The target is a GNAT family acetyltransferase from Rhodobacterales.

Target sequence: MSGKFPEITTERLYMHVGRIEDLDELDAYFTTEESRYVGGPRSRSATFDALCAGVGHWYLRGFGMWILNSRDDGTQVGIAGFSQPDGWPEPELTWVVYDQFSGQGIATEAVAACRRAAARHLGIKTPISLLRPEHLPLIKMVERMGASRVADMDLPEIGPIPAWRFPEPETNGNA

Starting minibinder sequence: MDEALKRLMKYREKVFRDPKGFSPEERKEIIELAYQVIEIAKSQGVSGFMFPMLSQIIKILKRFS

Structure prediction before any mutation:
């Protein structure tokens, strides 16, 4: 499984497709109230099902979410990658960095790595992210990376959601 | 939004595990709750993680309604 899909090493992160060994730390995060805006709180059983679905997404679509581990000590610090549920018009670039690791540039590092890997290996060159316009720190982050507001993305059952589109990442030749 | 989201999350696991275990009336009520959460999420701003989950809840319950 893991050898078929890109694994990414950055300055601080090892990014990989989920494995059963990731479940304990995912469970620790998704049982807390911190996770309420990213689909939690949920039981360990529900988190296992979500891990299975994440791996399945990679298999079925050829892209998906990476688990983010710190290279320093192997601690899981978040998840990042691409999600395209059935019926969505295109993949969404999305991420969460656990609160205790926030404010350290990890999200920027992960998102940049996702964009480069996707453009090189996954056929996703100009992804969108779905963001609330009033979440100014997040908007500033993606706009510093070159993203700009585009037409809302119309989602099944949900309707239009504000979207920002990332430009193609720089190829620069050394990656 | 926290209270609506908490109510929806109490049903979430059963929606995915055993959607037929809800009555038709319960499925309709949970669908309406999910739309309520969607509208609040649009206005208050949450990460994109929420929308796939909400869409799936609605799709599953509609399939059995």
């Amino acid at each position: 499984m893991s050898g078929k899909f890109p694994e990414i090493t950055t300055e601080r992160l090892y990014m990989h497709v989920g494995r059963i060994e990731d479940l304990d730390e995912l469970d620790a995060y998704f049982t807390t109230e911190e996770s309420r805006y990213v689909g939690g709180p949920r039981s360990r059983s529900a988190t296992f099902d979500a891990l299975c679905a994440g791996v399945g997404h990679w298999y079925l679509r050829g892209f998906g979410m990476w688990i983010l581990n710190s290279r320093d000590d192997g601690t899981q610090v978040g998840i990042a990658g691409f999600s395209q549920p059935d019926g969505w018009p295109e993949p969404e670039l999305t991420w969460v960095v656990y609160d205790q690791f926030s404010g350290q540039g990890i999200a920027t590092e992960a998102v940049a790595a996702c964009r480069r890997a996707a453009a090189r290996h996954l056929g996703i060159k100009t992804p969108i992210s779905l963001l609330r316009p009033e979440h100014l720190p997040l908007i500033k982050m993606v706009e510093r990376m070159g993203a700009s507001r585009v037409a809302d993305m119309d989602l099944p059952e949900i309707g239009p959601i504000p979207a920002w589109r990332f430009p193609e990442p720089e190829t620069n030749g050394n990656a | 939004m926290d209270e609506a989201l908490k109510r929806l999350m109490k049903y979430r696991e059963k929606v995915f595990r055993d959607p037929k275990g809800f009555s038709p009336e319960e499925r309709k009520e949970i669908i309406e709750l999910a739309y309520q959460v969607i509208e609040i999420a649009k206005s208050q701003g949450v990460s994109g993680f929420m929308f796939p989950m909400l869409s799936q809840i609605i799709k599953i319950l509609k399939r059995f309604s």

Every structure and binding outcome here comes from prediction, and none has been measured.

Following p.Arg12Asn and p.Glu13Tyr in helix 1 and p.Phe49Asn in helix 3, the binder is predicted to bind less tightly in round 1. Neither this variant nor the starting design docks convincingly, so contacts cannot explain the drop. The starting design remains the incumbent, the best so far.

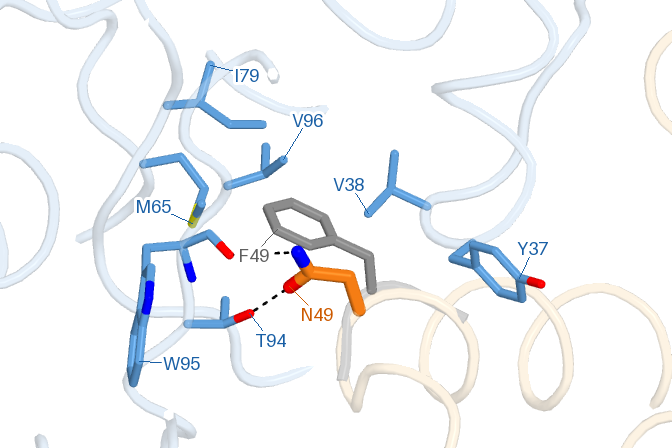
The p.Phe49Asn change near target Val38, Met65 and Trp95, with the old side chain gray, the new one orange and target residues blue. Dashes in these pictures mark polar contacts in a single prediction; a bond that most other predictions lack is treated as absent in the text.

In round 2, predicted binding strength with the loop changes p.Gln44Ala and p.Gly45Lys, plus p.Phe51Tyr in helix 3, seems about level with the incumbent. The binder's placement stays uncertain, leaving no contacts to interpret, and the changes are dropped.

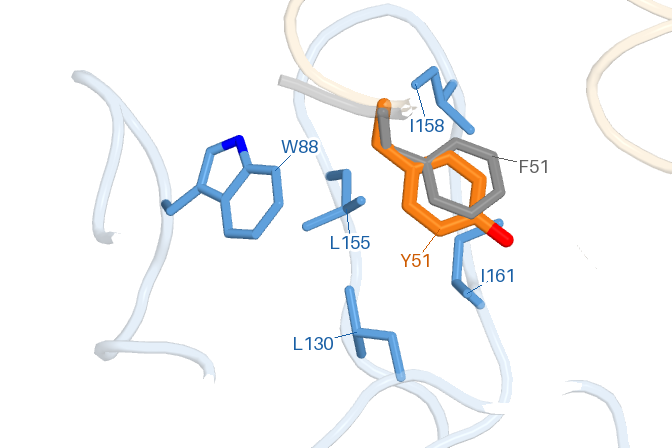
The p.Phe51Tyr change with target Trp88, Leu130 and Ile158.

Round 3 evaluates p.Asp2Glu in helix 1, p.Ile38Leu in helix 2 and p.Phe51Trp, and the predicted effect is roughly neutral. A pose does emerge: Glu2 forms a salt bridge with target Arg36, and Leu38 rests on target Ile158. Trp51 nestles among target Trp88, Leu130, Ile158 and Ile161, hydrogen bonding to the Leu130 backbone. Plausible contacts alone do not guarantee a gain, and the incumbent stands.

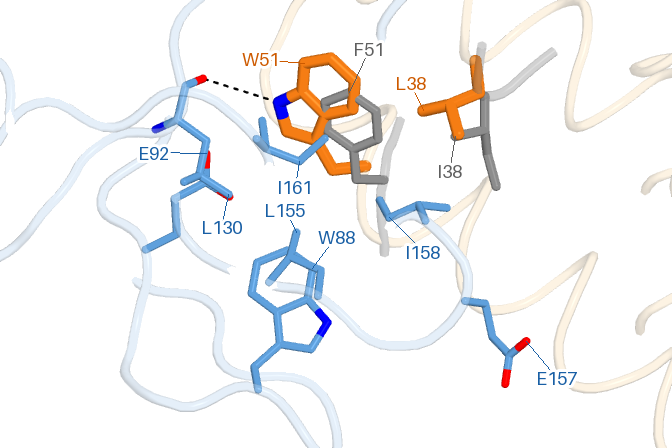
The p.Phe51Trp and p.Ile38Leu changes with target Trp88, Leu130, Ile158 and Ile161.

In round 4, p.Met1Tyr, p.Glu13Asp, p.Gly45Pro and p.Phe49Met together make the binder bind better in the model. Where the incumbent had no reliable pose, the N-terminal Tyr1 now lies against target Tyr37 and hydrogen bonds to the target Arg36 backbone. Pro45 meets target Tyr37 and Arg132, while Asp13 only grazes the surface. Met49 settles against target Met65, Trp95 and Val96, a hydrophobic patch that may suit its flexible side chain. All four changes carry forward, with the credit shared.

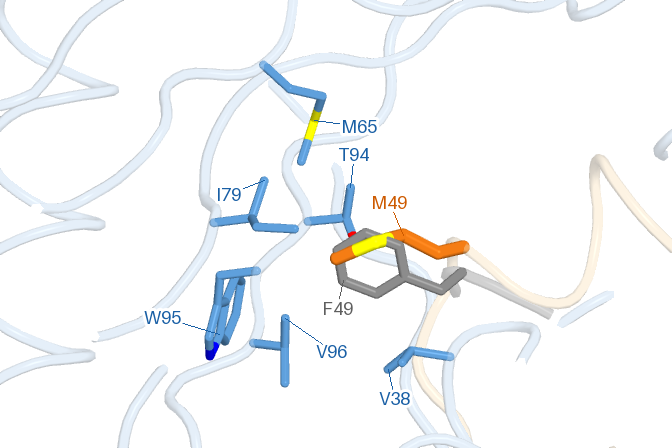
The p.Phe49Met change with target Met65, Trp95 and Val96.

When it comes to round 5's p.Arg12Leu, p.Tyr35Glu and p.Met50His, predicted binding gets much worse. The pose becomes unreliable. In the incumbent, Tyr35 on helix 2 hydrogen bonds to target Glu157, and Met50 on helix 3 covers target Tyr37 and Val38. A glutamate facing Glu157 could be repelled, perhaps outweighing any relief from removing Arg12's positive charge near target Arg42. The set is discarded.

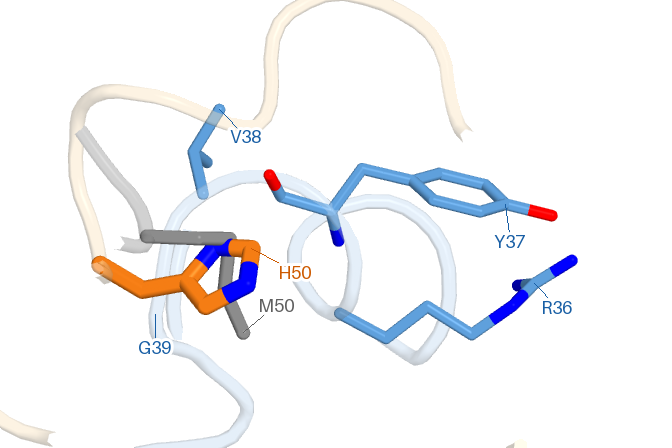
The p.Met50His change with target Arg36, Tyr37, Val38 and Gly39.

Predicted affinity following p.Tyr1Asn, p.Tyr35Phe, p.Pro45Thr and p.Gly48Glu decreases in round 6. Again the binder has no dependable placement. The changes remove Tyr1 and Pro45, both partners of target Tyr37, and the hydroxyl of Tyr35. Glu48, on helix 3, may also bring unwelcome charge toward target Glu92, which glycine only brushed. The incumbent is kept.

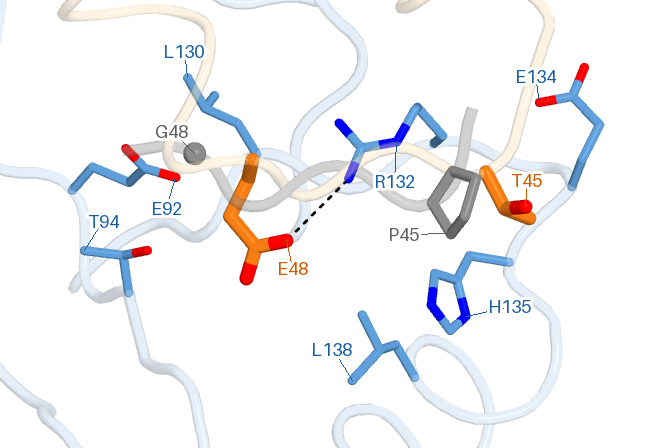
The p.Gly48Glu and p.Pro45Thr changes with target Glu92, Thr94, Leu130 and Arg132.

Following p.Lys6Arg, p.Glu29Gln and p.Pro52Ala in round 7, the binder is expected to bind far more tightly. Local contacts explain little: residue 6 still skims target Glu33, residue 29 has no steady partner, and Ala52 keeps proline's contact with target Trp88 while leaving target Pro85. Removing a proline may let helix 3 form more regularly. Elsewhere, Tyr1 and Met50 gain packing on target Arg36, and the loop residue Ser47 trades a hydrogen bond with target Thr94 for one with the target Tyr37 backbone. All three changes join the incumbent.

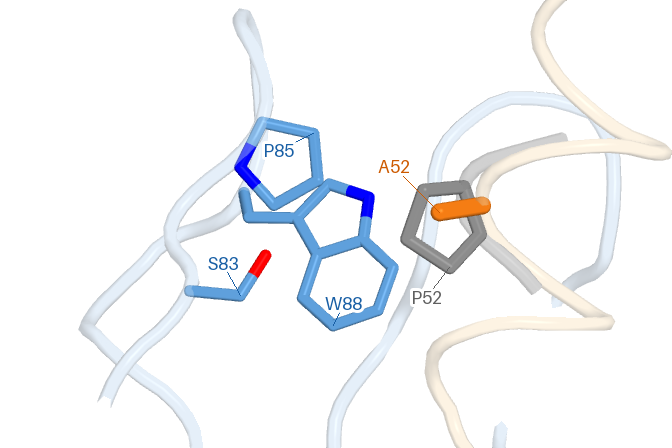
The p.Pro52Ala change with target Ser83, Pro85 and Trp88.

In round 8, predicted binding strength with p.Tyr35Trp, p.Gln44Met and p.Lys62Pro seems far lower. Met44 lies against target Tyr37 as glutamine did, but Trp35 loses the hydrogen bond to target Glu157, and Pro62 gives up lysine's salt bridge and packing with that same residue. Proline may also disturb the end of helix 3. None is retained.

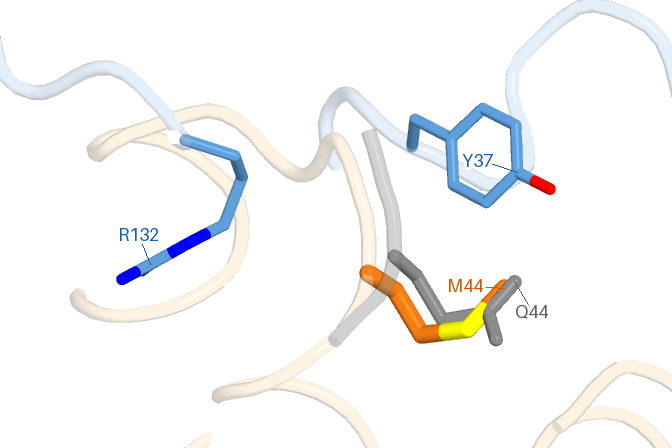
The p.Gln44Met change with target Tyr37 and Arg132.

Round 9 evaluates p.Tyr35Arg, p.Gln44Trp, p.Ser47Leu and p.Lys59Asn, and the prediction is strongly unfavorable. Arg35 does form a salt bridge with target Glu157, and Trp44 still touches target Tyr37. However, Leu47 keeps only its main-chain hydrogen bond to that tyrosine, having no hydroxyl to offer. On helix 3, Asn59 loses lysine's contacts with target Asp86 and Glu157, and Tyr1 also loses its packing. These losses may outweigh the new charge pair, and the incumbent stays.

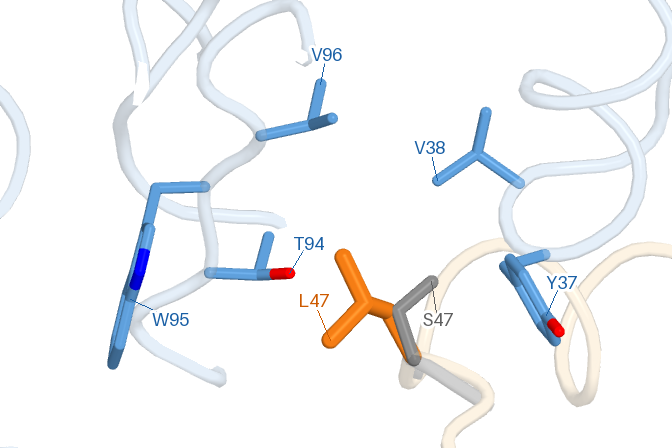
The p.Ser47Leu change with target Tyr37, Val38 and Thr94.

In round 10, p.Tyr35Phe, p.Ile58Leu and p.Lys62Ser make the binder bind worse in the model. Leu58, on helix 3, preserves isoleucine's packing on target Glu157. Phe35 cannot hydrogen bond to that carboxylate, and the short, uncharged Ser62 loses contact. The missing polar interactions are the likelier cause, and the set is dropped.

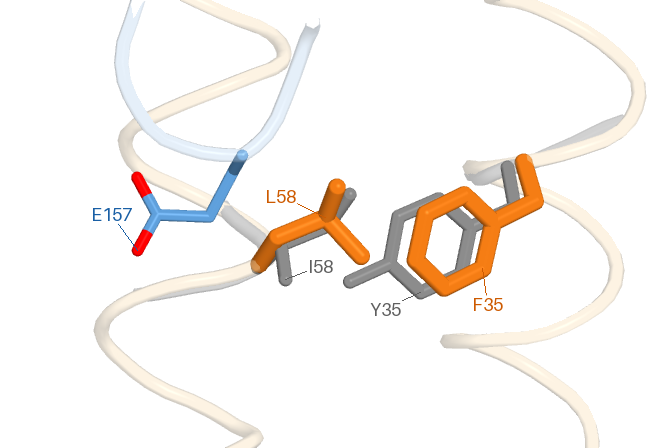
The p.Ile58Leu and p.Tyr35Phe changes with target Glu157.

When it comes to round 11's p.Tyr35Phe, p.Ala41Ser, p.Ser47Asp and p.Phe51Gly, predicted binding gets much worse. No trustworthy pose remains. Ala41, on helix 2, only grazed target Arg132, but Phe51 covered target Ile158 and Ile161, which glycine cannot do. Asp47 also replaces the hydroxyl bonded to the target Tyr37 backbone, and Tyr35's hydroxyl is gone again. With several suspects, none can be singled out. The incumbent holds.

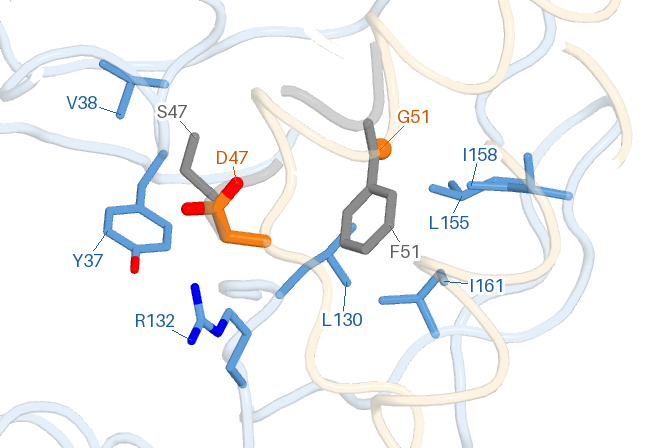
The p.Ser47Asp and p.Phe51Gly changes with target Tyr37, Val38, Ile158 and Ile161.

Predicted affinity following p.Tyr1Lys, p.Ala52Val and p.Lys62Leu decreases sharply in round 12. Val52 reaches target Pro85 as well as Trp88, but Lys1 abandons target Arg36 and Tyr37, and Leu62 cannot pair with target Glu157. Helix 1 also loses hydrogen bonds from Asp13 and Arg17 to target Ser43 and Ser45. The extra hydrophobic contact apparently cannot compensate, and nothing carries forward.

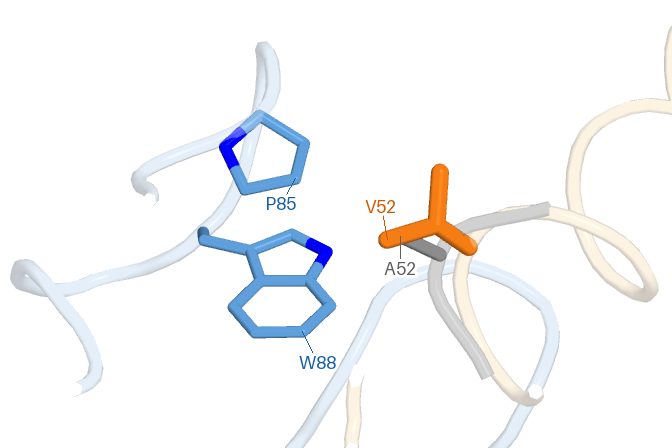
The p.Ala52Val change with target Pro85 and Trp88.

Following p.Lys42Glu, p.Gly48Thr and p.Lys62Tyr in round 13, the binder is expected to bind far less tightly. Thr48 adds packing and a hydrogen bond to target Glu92. On helix 2, however, Glu42 loses lysine's hydrogen bond to the target Ile158 backbone and its packing on target Ile161. Both residues 35 and 62 give up their bonds to target Glu157. The set is discarded, though these losses could be masking a useful change at position 48.

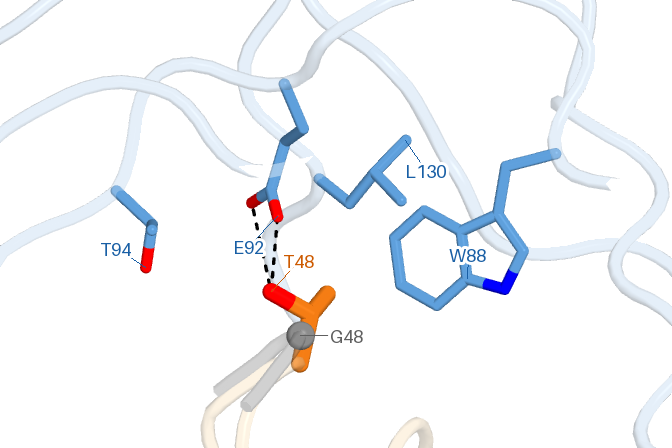
The p.Gly48Thr change with target Trp88, Glu92, Thr94 and Leu130.

In round 14, predicted binding strength with p.Leu5Asn, p.Arg12His and p.Gly48Ser seems higher. Where glycine made only glancing contact, Ser48 hydrogen bonds to target Glu92 and Thr94 and fits against target Trp88 and Leu130, suggesting that a small hydroxyl suits this partly polar site. On helix 1, Asn5 exchanges leucine's packing on target Arg36 for a hydrogen bond to the target Gly40 backbone. His12 removes the like-charge pairing with target Arg42. Met50 loses some packing, but all three changes are adopted.

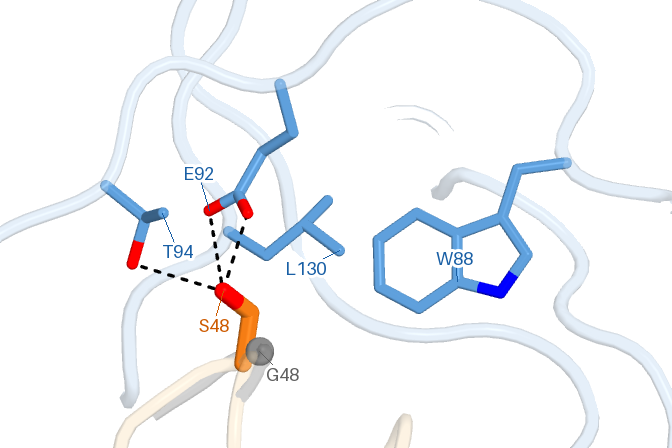
The p.Gly48Ser change with target Trp88, Glu92, Thr94 and Leu130.

Round 15 evaluates p.Lys20Glu, p.Ile38Val and p.Met50His, and the predicted effect is about neutral. Loop residue 20 has no steady partner either way, and Val38 keeps isoleucine's contact with target Ile158. His50 retains packing on target Val38, adds target Tyr37 and Gly39, and hydrogen bonds to the Gly39 backbone. Its tolerance here suggests that histidine alone did not cause round 5's drop. The incumbent is unchanged.

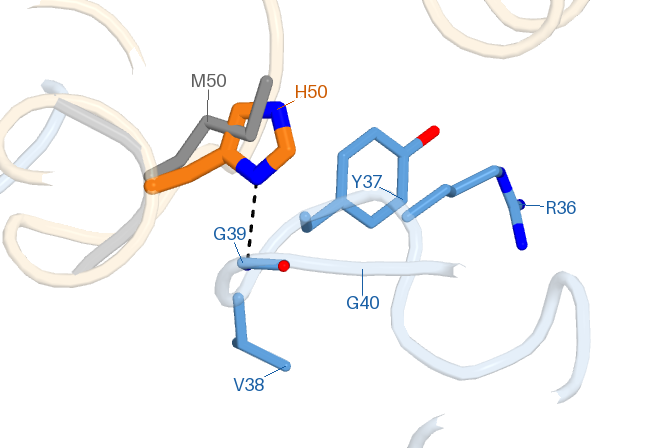
The p.Met50His change with target Tyr37, Val38, Gly39 and Gly40.

In round 16, p.Arg17Lys, p.Ile38Val and p.Lys59Gln make the binder bind better in the model. On helix 1, Lys17 keeps arginine's hydrogen bond to target Ser45 but loses the salt bridge with target Asp49. The binder's Val38 still rests on target Ile158, while Gln59 only skims target Glu157, which lysine packed against. These contacts do not explain the gain, but all three changes are kept.

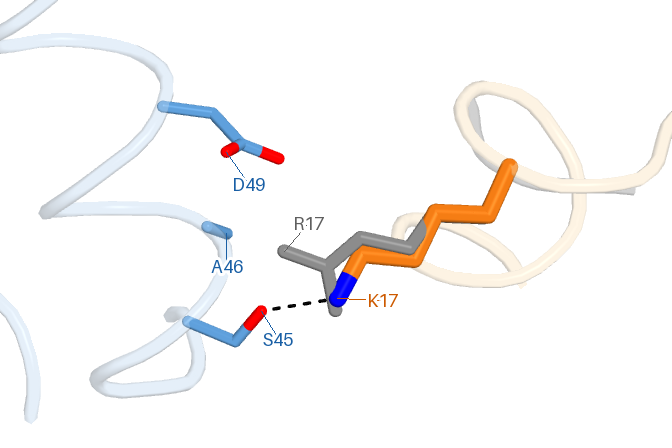
The p.Arg17Lys change with target Ser45, Ala46 and Asp49.

The round 16 design is the overall best, with a confidently modelled interface and far better predicted binding than the start.

Final sequence: YDEANRRLMKYHDKVFKDPKGFSPEERKQIIELAYQVVEIAKSQPVSSMMFAMLSQIIQILKRFS

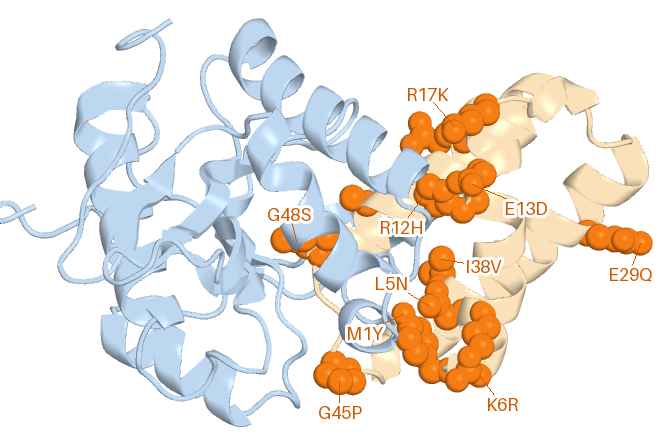
The final complex, with the target pale blue, the binder pale orange and side chains that differ from the start as orange spheres.

The predictions favor a binder that grips the target from Arg36 to Gly40, using an aromatic Tyr1, a compact Pro45, and hydrogen bonds to the target backbone from Asn5 and Ser47. Helix 3 supplies the central hydrophobic contacts: flexible Met49 against target Val38, Ile79 and Trp95, aromatic Phe51 against target Ile158 and Ile161, and small Ala52 against target Trp88. Position 48 appears to suit a small hydroxyl directed at target Glu92 and Thr94.

Near target Glu157, the predictions favor the hydrogen bond donor Tyr35 and the positive Lys62, with Lys42 reaching the neighboring target Ile158 backbone. Every variant replacing one of these fared worse, although always alongside other changes. Binder positions 38 and 50 appear more tolerant. The predictions argue against acidic side chains at binder positions 35, 42, 47 and 48, prolines within helix 3, stripping the rings from Tyr1 or Phe51, and gaining one contact at the expense of established ones.